# Mutating an antibody Fv against a NusA N-terminal domain

The starting design is an antibody Fv modelled against a NusA N-terminal domain-containing protein from the Terrabacteria group.

Target: MDIDLSILRMLGREKEIKFEVLVEAIEQALLNAYLKTPGAYDQARAVVDRKTGHVVVWATEFDNDDNAIGEFEDT

Starting design: VH: EVQLVESGGGLVQPGGSLRLSCAASGFTISDYYMHWVRQAPGKGLEWVASIDDDGSYTYYADSVKGRFTISADTSKNTAYLQMNSLRAEDTAVYYCARQDPDGYGYRSGRDIYWGQGTLVTVSS VL: DIQMTQSPSSLSASVGDRVTITCRASQSTSKPVAWYQQKPGKAPKLLIYSTYFLQSGVPSRFSGSRSGTDFTLTISSLQPEDFATYYCQQESVAFWTFGQGTKVEIK

The predicted pose of the binder on its target:
Amino acid sequence: MDIDLSILRMLGREKEIKFEVLVEAIEQALLNAYLKTPGAYDQARAVVDRKTGHVVVWATEFDNDDNAIGEFEDT
Amino acid sequence: EVQLVESGGGLVQPGGSLRLSCAASGFTISDYYMHWVRQAPGKGLEWVASIDDDGSYTYYADSVKGRFTISADTSKNTAYLQMNSLRAEDTAVYYCARQDPDGYGYRSGRDIYWGQGTLVTVSS
Amino acid sequence: DIQMTQSPSSLSASVGDRVTITCRASQSTSKPVAWYQQKPGKAPKLLIYSTYFLQSGVPSRFSGSRSGTDFTLTISSLQPEDFATYYCQQESVAFWTFGQGTKVEIK
Repeated sequence: MDIDLSILRMLGREKEIKFEVLVEAIEQALLNAYLKTPGAYDQARAVVDRKTGHVVVWATEFDNDDNAIGEFEDT
Repeated sequence: EVQLVESGGGLVQPGGSLRLSCAASGFTISDYYMHWVRQAPGKGLEWVASIDDDGSYTYYADSVKGRFTISADTSKNTAYLQMNSLRAEDTAVYYCARQDPDGYGYRSGRDIYWGQGTLVTVSS
Repeated sequence: DIQMTQSPSSLSASVGDRVTITCRASQSTSKPVAWYQQKPGKAPKLLIYSTYFLQSGVPSRFSGSRSGTDFTLTISSLQPEDFATYYCQQESVAFWTFGQGTKVEIK
């Protein structure tokens, strides 16, 4: 899923809202929606690329001792 | 090699102005968000201002809004903090920092780099 | 508009102790947390990025974790060089929010 950044910047100008405020609100909304899906990983974050509008959900991988060992993209 | 070098700190009277510079080398500032963070003597870290990678948006802490202006000059690869109407409570070490705008994506796992700071003293 | 409330404001511990420092976000957030160490007269040093991950060159006794709105830095076995002030920071591309700091003193 890609966010149209040109539309987002235009909306920010029309409503006098800083671009990063809008992007962070979208990231939070996307994370909330992701966490409701079947099989969602509970330690995740949603990231919108500020250059391309590409959306990624990063899930955290843990070892058997509960140490975080990396992140992976979850569709 | 990445470097950030702050300069322009010094002694200034209340109500005065200073411009801080953050000269970058080893990377292009137009690829990063740039930040200013300050620390008053014996106190904690306080975020001051940010500028996005293309200079379209600036963001300020309430404590400095209307008095400070962050800017960037890509031809000099330098970020600036213009500080006007200075007050005693603005006395601090001022650090600049860069941050990757996507929040992730570094192979090394780093997404921030800090300068060593420049001291601003606002005193009669 | 997220605030980071860091606790405790200071602590004293012995070498070898397990030390835990907590930051609470004022509301649910998608933003990860960084942890910094700062020694007197020095710039802050990044320890943990993205809530969990050690920055290169940071000893493995440091770890980061999260439970809901609570973010935790743990030092599994405190060393003499760990005398410092520690800050959490909400990672964002614009609106950085620091906790007020935790001073760790070695007994």

Numbering is sequential along each chain. Heavy-chain Tyr57 and Tyr59 lie against the target's Lys18–Glu20 stretch, while CDR-H3 reaches target Val47 and Asp49. Light-chain Tyr52 and Phe53 cover the strand around target Ala68, and CDR-L3 meets the helix bearing target Glu20 and Glu24. Every structure and binding effect here comes from computation, not experiment.

## Step 1

Problem: Is heavy-chain p.Asp102Gly/p.Tyr104Thr with light-chain p.Ser92Thr predicted to bind less well than the starting design?

Solution: No, better, and it becomes the running best. In CDR-H3, Gly102 removes a negative charge beside target Asp49, plausibly relieving repulsion, while Thr104 gives up tyrosine's contact with target Val47. Light-chain position 92 loses its hydrogen bond to target Glu24, but heavy-chain Tyr33 gains one to target Glu20. No mutation can be credited alone.

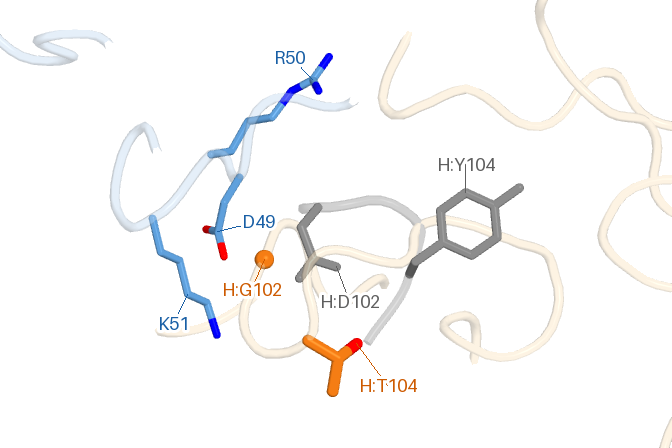
Heavy-chain p.Asp102Gly/p.Tyr104Thr near target Asp49, Arg50 and Lys51, with old side chains gray (overlaid on the new pose), new ones orange and target residues blue. Only one of the repeated predictions is pictured each time, with dashes for its possible hydrogen bonds; the text goes by what most predictions agree on, which may be fewer bonds.

## Step 2

Problem: Could heavy-chain p.Asp52Gly/p.Gly102Ile with light-chain p.Phe53Leu boost predicted binding?

Solution: No, it likely reduces binding. Light-chain Leu53 keeps phenylalanine's contacts, and heavy-chain Ile102 reaches target Val47. However, Gly52 in CDR-H2 forfeits a salt bridge to target Arg9, which may outweigh that gain.

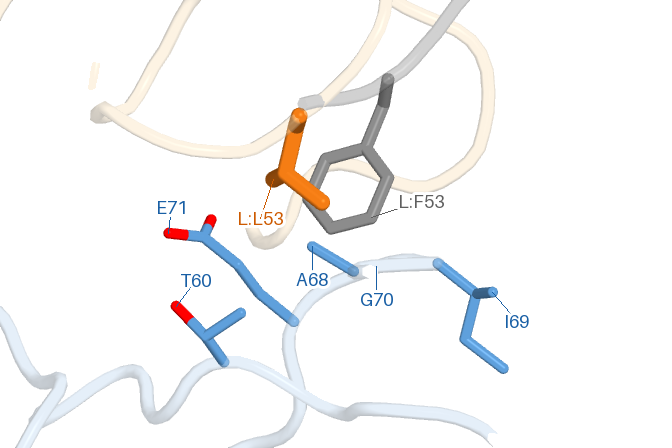
Light-chain p.Phe53Leu beside target Thr60 and Ala68–Glu71.

## Step 3

Problem: True or false: heavy-chain p.Tyr106Gly with light-chain p.Phe53Arg would raise predicted affinity.

Solution: False; it stays about level, and the running best stands. Heavy-chain Tyr106 rested against target Trp58 and Glu71, and light-chain Phe53 against target Ala68–Glu71. Their replacements only graze the target. Light-chain Tyr52 picks up target Ile69 and Gly70, perhaps compensating.

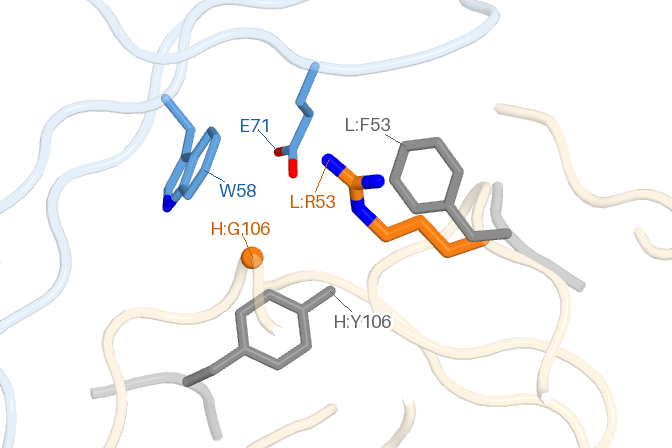
Light-chain p.Phe53Arg and heavy-chain p.Tyr106Gly near target Trp58 and Glu71, old binder overlaid.

## Step 4

Problem: Is heavy-chain p.Tyr59Ile/p.Tyr106Glu expected to bind less well than the running best?

Solution: Yes, far less well. Ile59 in CDR-H2 loses tyrosine's packing against target Lys18 and Glu20 and its hydrogen bond to the Glu20 backbone. Glu106 makes a backbone hydrogen bond with target Glu71 but brings acid near acid. Either mutation could be responsible.

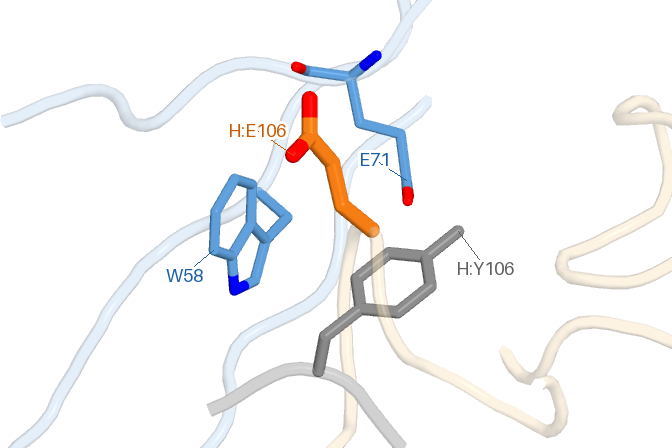
Heavy-chain p.Tyr106Glu near target Trp58 and Glu71, old binder overlaid.

## Step 5

Problem: Could heavy-chain p.Arg107Ser/p.Arg110Tyr with light-chain p.Thr92Ser strengthen modelled binding?

Solution: No, it likely weakens it. Heavy-chain Ser107 removes a positive charge near target Arg50 but surrenders contact with target Val47 and a hydrogen bond to the Val48 backbone. Heavy-chain position 110 makes no lasting contact either way, and light-chain Ser92 regains its bond to target Glu24. These mixed changes leave the cause unclear.

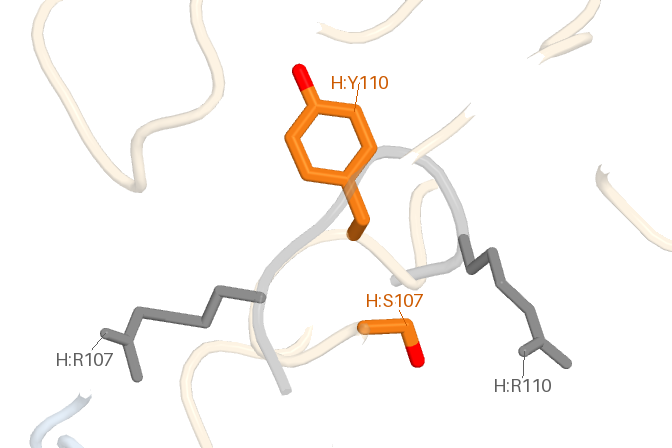
Heavy-chain p.Arg107Ser/p.Arg110Tyr, old binder overlaid, with no target residue close enough to draw.

## Step 6

Problem: True or false: heavy-chain p.Tyr106Gly/p.Arg107Ser with light-chain p.Phe53Arg would boost computed affinity.

Solution: True, it goes up, making this the running best. Only Ser107 distinguishes it from step 3, so that mutation helps in this setting. Serine has no lasting target contact, suggesting that the benefit is removing arginine's charge near target Arg50. Step 5 shows that this does not guarantee a gain alongside other mutations.

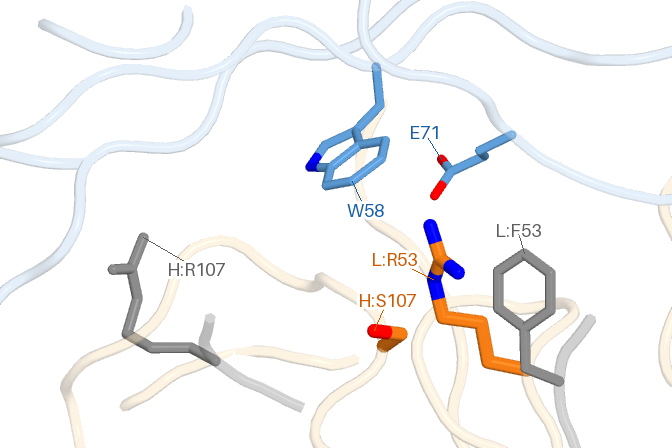
Light-chain p.Phe53Arg and heavy-chain p.Arg107Ser with target Trp58 and Glu71, old binder overlaid.

## Step 7

Problem: Is heavy-chain p.Asp53Ser/p.Thr104Tyr with light-chain p.Arg53Leu predicted to bind less well than the running best?

Solution: Yes, less well. Heavy-chain Ser53 loses a salt bridge to target Arg9. Heavy-chain Thr104 had settled against target Asp49 and Val56, whereas the bulkier tyrosine lies against target Arg45. Light-chain Leu53 restores packing around target Ala68, apparently without making up the difference.

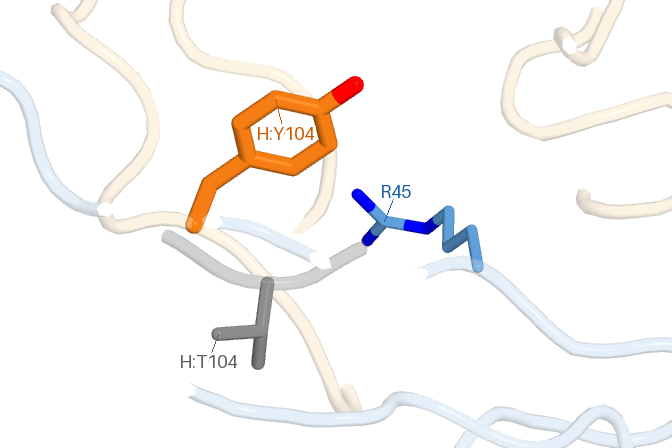
Heavy-chain p.Thr104Tyr beside target Arg45, old binder overlaid.

## Step 8

Problem: Could heavy-chain p.Asp54Gln/p.Gln99Phe improve predicted binding?

Solution: Yes, it likely does, and the variant becomes the running best. Asp54 only brushed target Arg9, whereas the longer glutamine lies against it, although heavy-chain Asp53 loses its salt bridge there. Phe99 has no lasting target contact but might shape CDR-H3, where Thr104 now also meets target Val47. Their contributions cannot be separated.

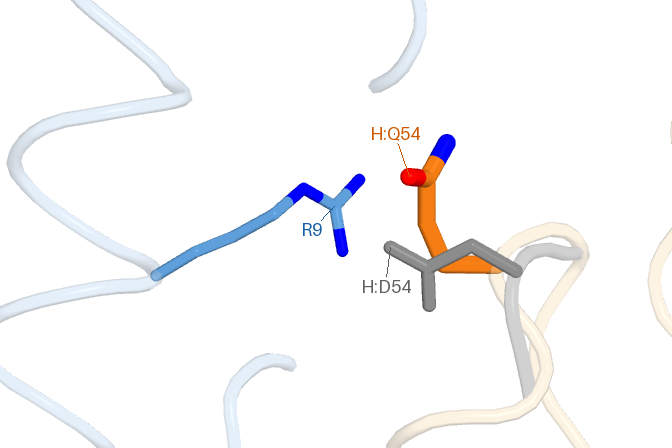
Heavy-chain p.Asp54Gln beside target Arg9.

## Step 9

Problem: True or false: heavy-chain p.Asp31Gly/p.Tyr57Phe with light-chain p.Pro32Ala would raise expected affinity.

Solution: False; it stays about level, so nothing is carried forward. Heavy-chain Gly31 keeps the backbone hydrogen bond to target Lys51, and light-chain Ala32 still meets target Arg45. Heavy-chain Phe57 loses hydrogen bonds to the target's Arg9 and Arg13 backbone but nestles against Gly12, Arg13, Lys18 and Phe19. The ring seems to matter more than its hydroxyl.

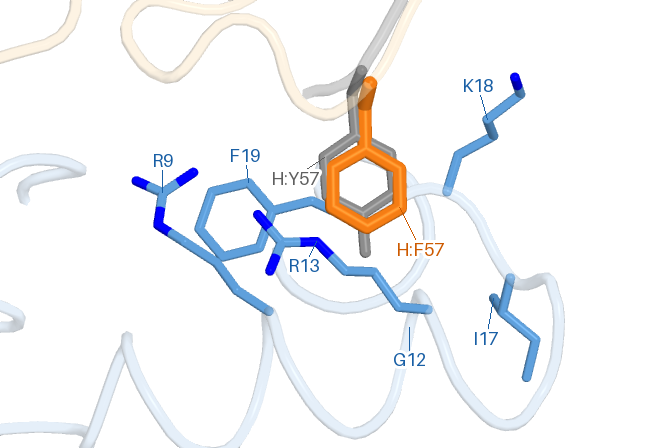
Heavy-chain p.Tyr57Phe among target Arg9, Gly12, Arg13, Lys18 and Phe19.

## Step 10

Problem: Is heavy-chain p.Tyr59Ala/p.Gly102Phe with light-chain p.Tyr52Phe expected to bind less well than the running best?

Solution: Yes, far less well. No reliable complex emerges, so explanations rest on the earlier contacts. Heavy-chain Ala59 removes the ring beside target Lys18 and Glu20, and Phe102 may crowd the target's Asp49–Lys51 turn. Light-chain Phe52, the mildest change, retains its ring.

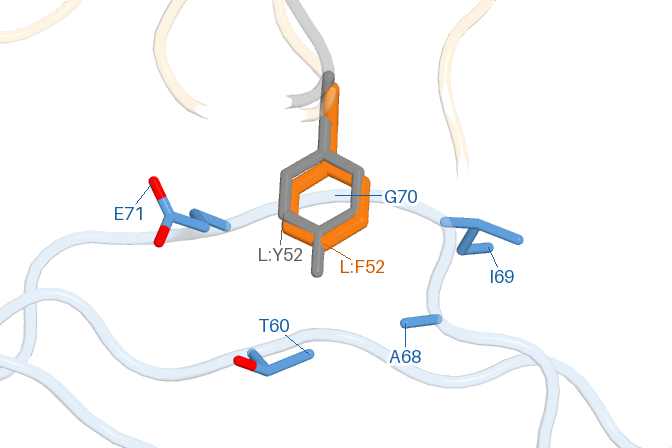
Light-chain p.Tyr52Phe beside target Thr60 and Ala68–Glu71.

## Step 11

Problem: Could heavy-chain p.Tyr59Leu/p.Gly102Pro boost modelled binding?

Solution: No, it likely reduces binding sharply, and the variant cannot be placed with confidence. Leucine, like isoleucine and alanine, cannot supply tyrosine's hydrogen bond to the target's Glu20 backbone. Proline may also restrict a CDR-H3 conformation that glycine allows.

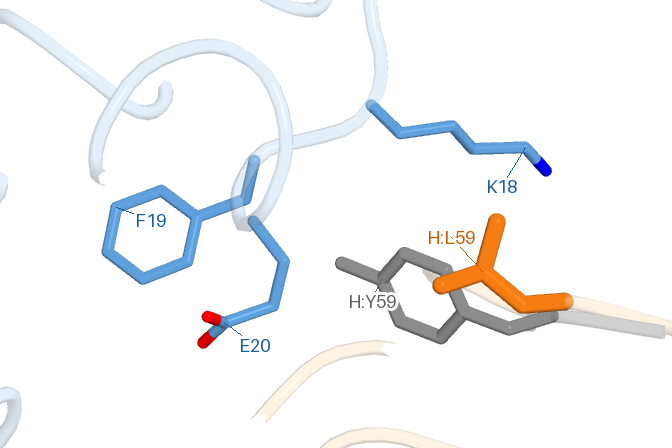
Heavy-chain p.Tyr59Leu near target Lys18, Phe19 and Glu20, overlaid on the earlier pose.

## Step 12

Problem: True or false: heavy-chain p.Asp31His/p.Tyr33His with light-chain p.Tyr52Arg would increase predicted affinity.

Solution: False; it falls steeply, leaving no dependable pose. In CDR-H1, the shorter His33 may not reach target Glu20 as tyrosine did, though His31 could in principle keep the backbone bond to target Lys51. Light-chain Arg52 replaces the ring covering target Ala68–Glu71 with a flexible, charged side chain, another plausible cost.

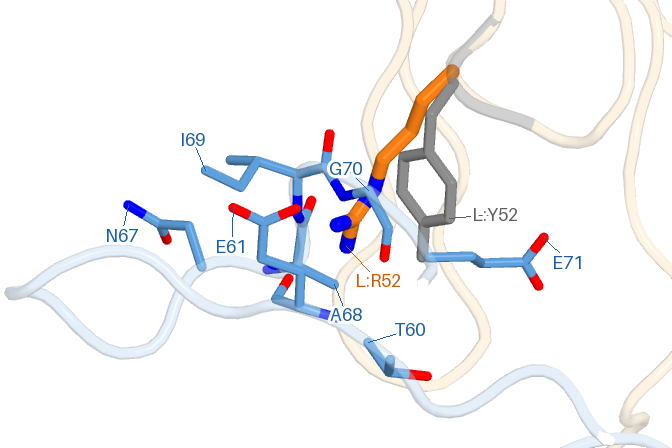
Light-chain p.Tyr52Arg near target Thr60 and Asn67–Glu71, overlaid on the earlier pose.

## Step 13

Problem: Is heavy-chain p.Asp53Tyr/p.Gly106Pro predicted to bind less well than the running best?

Solution: Yes, less well. Tyr53 now leans on target Lys51, and Pro106 on target Trp58 and Glu71, while light-chain Arg66 loses a backbone hydrogen bond to target Ala68. The added packing does not explain the decline. Losing an acid near target Arg9 and Lys51, or stiffening CDR-H3, might.

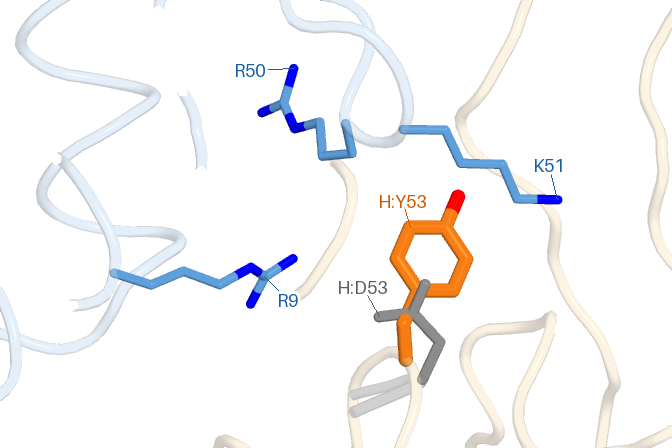
Heavy-chain p.Asp53Tyr near target Arg9, Arg50 and Lys51.

## Step 14

Problem: Could heavy-chain p.Tyr33Phe/p.Gly102Thr strengthen computed binding?

Solution: No, it likely weakens binding greatly, and no trustworthy pose results. Phe33 lacks the hydroxyl that bonded to target Glu20, while Thr102 adds a branched side chain beside target Asp49–Lys51. Either small change could be costly.

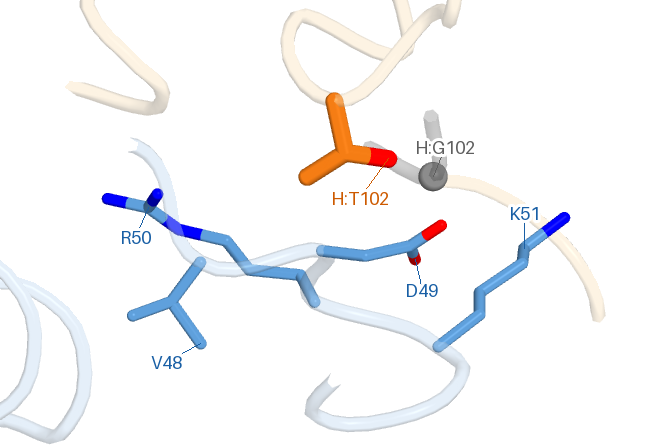
Heavy-chain p.Gly102Thr near target Val48–Lys51, overlaid on the earlier pose.

## Step 15

Problem: True or false: heavy-chain p.Gln54Glu/p.Gly102Lys with light-chain p.Val93Lys would boost predicted affinity.

Solution: False; it drops sharply, and the pose becomes uncertain. Heavy-chain Glu54 would seem to suit target Arg9. However, light-chain Val93 sat against target Glu20 and Arg50, and heavy-chain Gly102 near target Arg50 and Lys51. Lysines there may bring both crowding and repulsion.

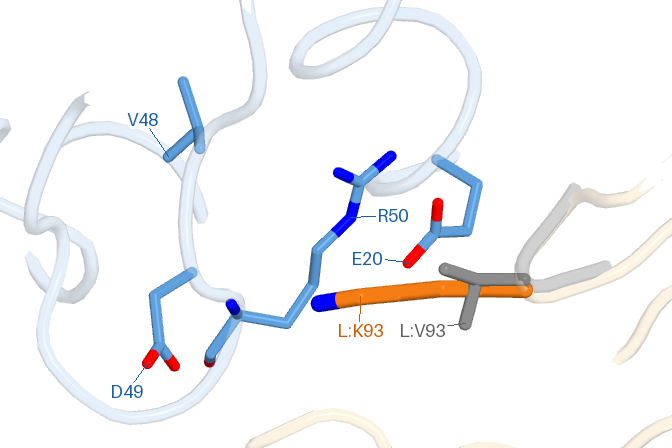
Light-chain p.Val93Lys near target Glu20, Asp49 and Arg50, overlaid on the earlier pose.

## Step 16

Problem: Is heavy-chain p.Asp53Lys/p.Gly106Ser expected to bind less well than the running best?

Solution: Yes, far less well, with no credible pose. Lys53 reverses the charge near target Arg9 and Lys51, probably causing repulsion. Ser106 is a modest change near target Trp58, but cannot be ruled out.

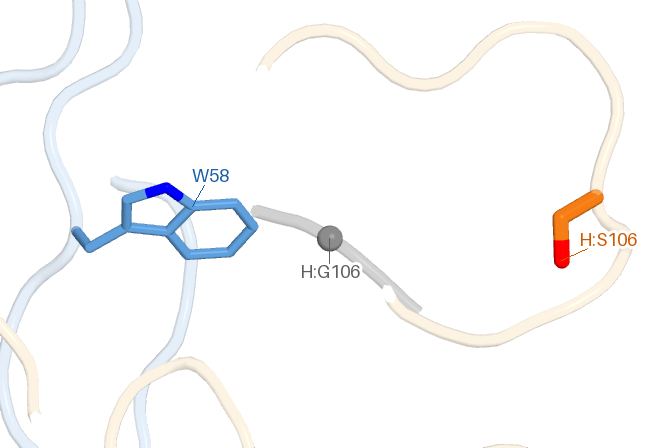
Heavy-chain p.Gly106Ser near target Trp58, overlaid on the earlier pose.

## What this target wants

The overall best comes from step 8 and is predicted to bind far better than the start, with a confidently modelled interface. It carries heavy-chain p.Asp54Gln/p.Gln99Phe/p.Asp102Gly/p.Tyr104Thr/p.Tyr106Gly/p.Arg107Ser and light-chain p.Phe53Arg/p.Ser92Thr.

Final design: VH: EVQLVESGGGLVQPGGSLRLSCAASGFTISDYYMHWVRQAPGKGLEWVASIDDQGSYTYYADSVKGRFTISADTSKNTAYLQMNSLRAEDTAVYYCARFDPGGTGGSSGRDIYWGQGTLVTVSS VL: DIQMTQSPSSLSASVGDRVTITCRASQSTSKPVAWYQQKPGKAPKLLIYSTYRLQSGVPSRFSGSRSGTDFTLTISSLQPEDFATYYCQQETVAFWTFGQGTKVEIK

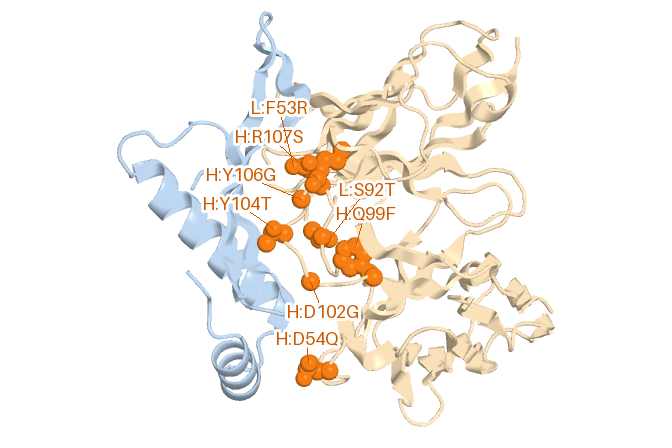
The final complex, target pale blue and binder pale orange, with side chains that differ from the start as orange spheres.

Because the mutations come in groups, these preferences are inferences. The predictions favor heavy-chain Tyr33 and Tyr59 hydrogen bonding to target Glu20, an aromatic ring at heavy-chain 57 against target Lys18 and Phe19, and light-chain Tyr52 over target Ala68–Glu71. Facing target Arg9 and Lys51, they favor acidic heavy-chain Asp52, Asp53 and Asp100, alongside Gln54. Along the target's strands, they favor a compact CDR-H3 with Gly102, Thr104, Gly106 and Ser107.

They disfavor replacing heavy-chain Tyr33 or Tyr59, putting any tested side chain at heavy-chain 102, and placing positive charge near target Arg9, Arg50 or Lys51.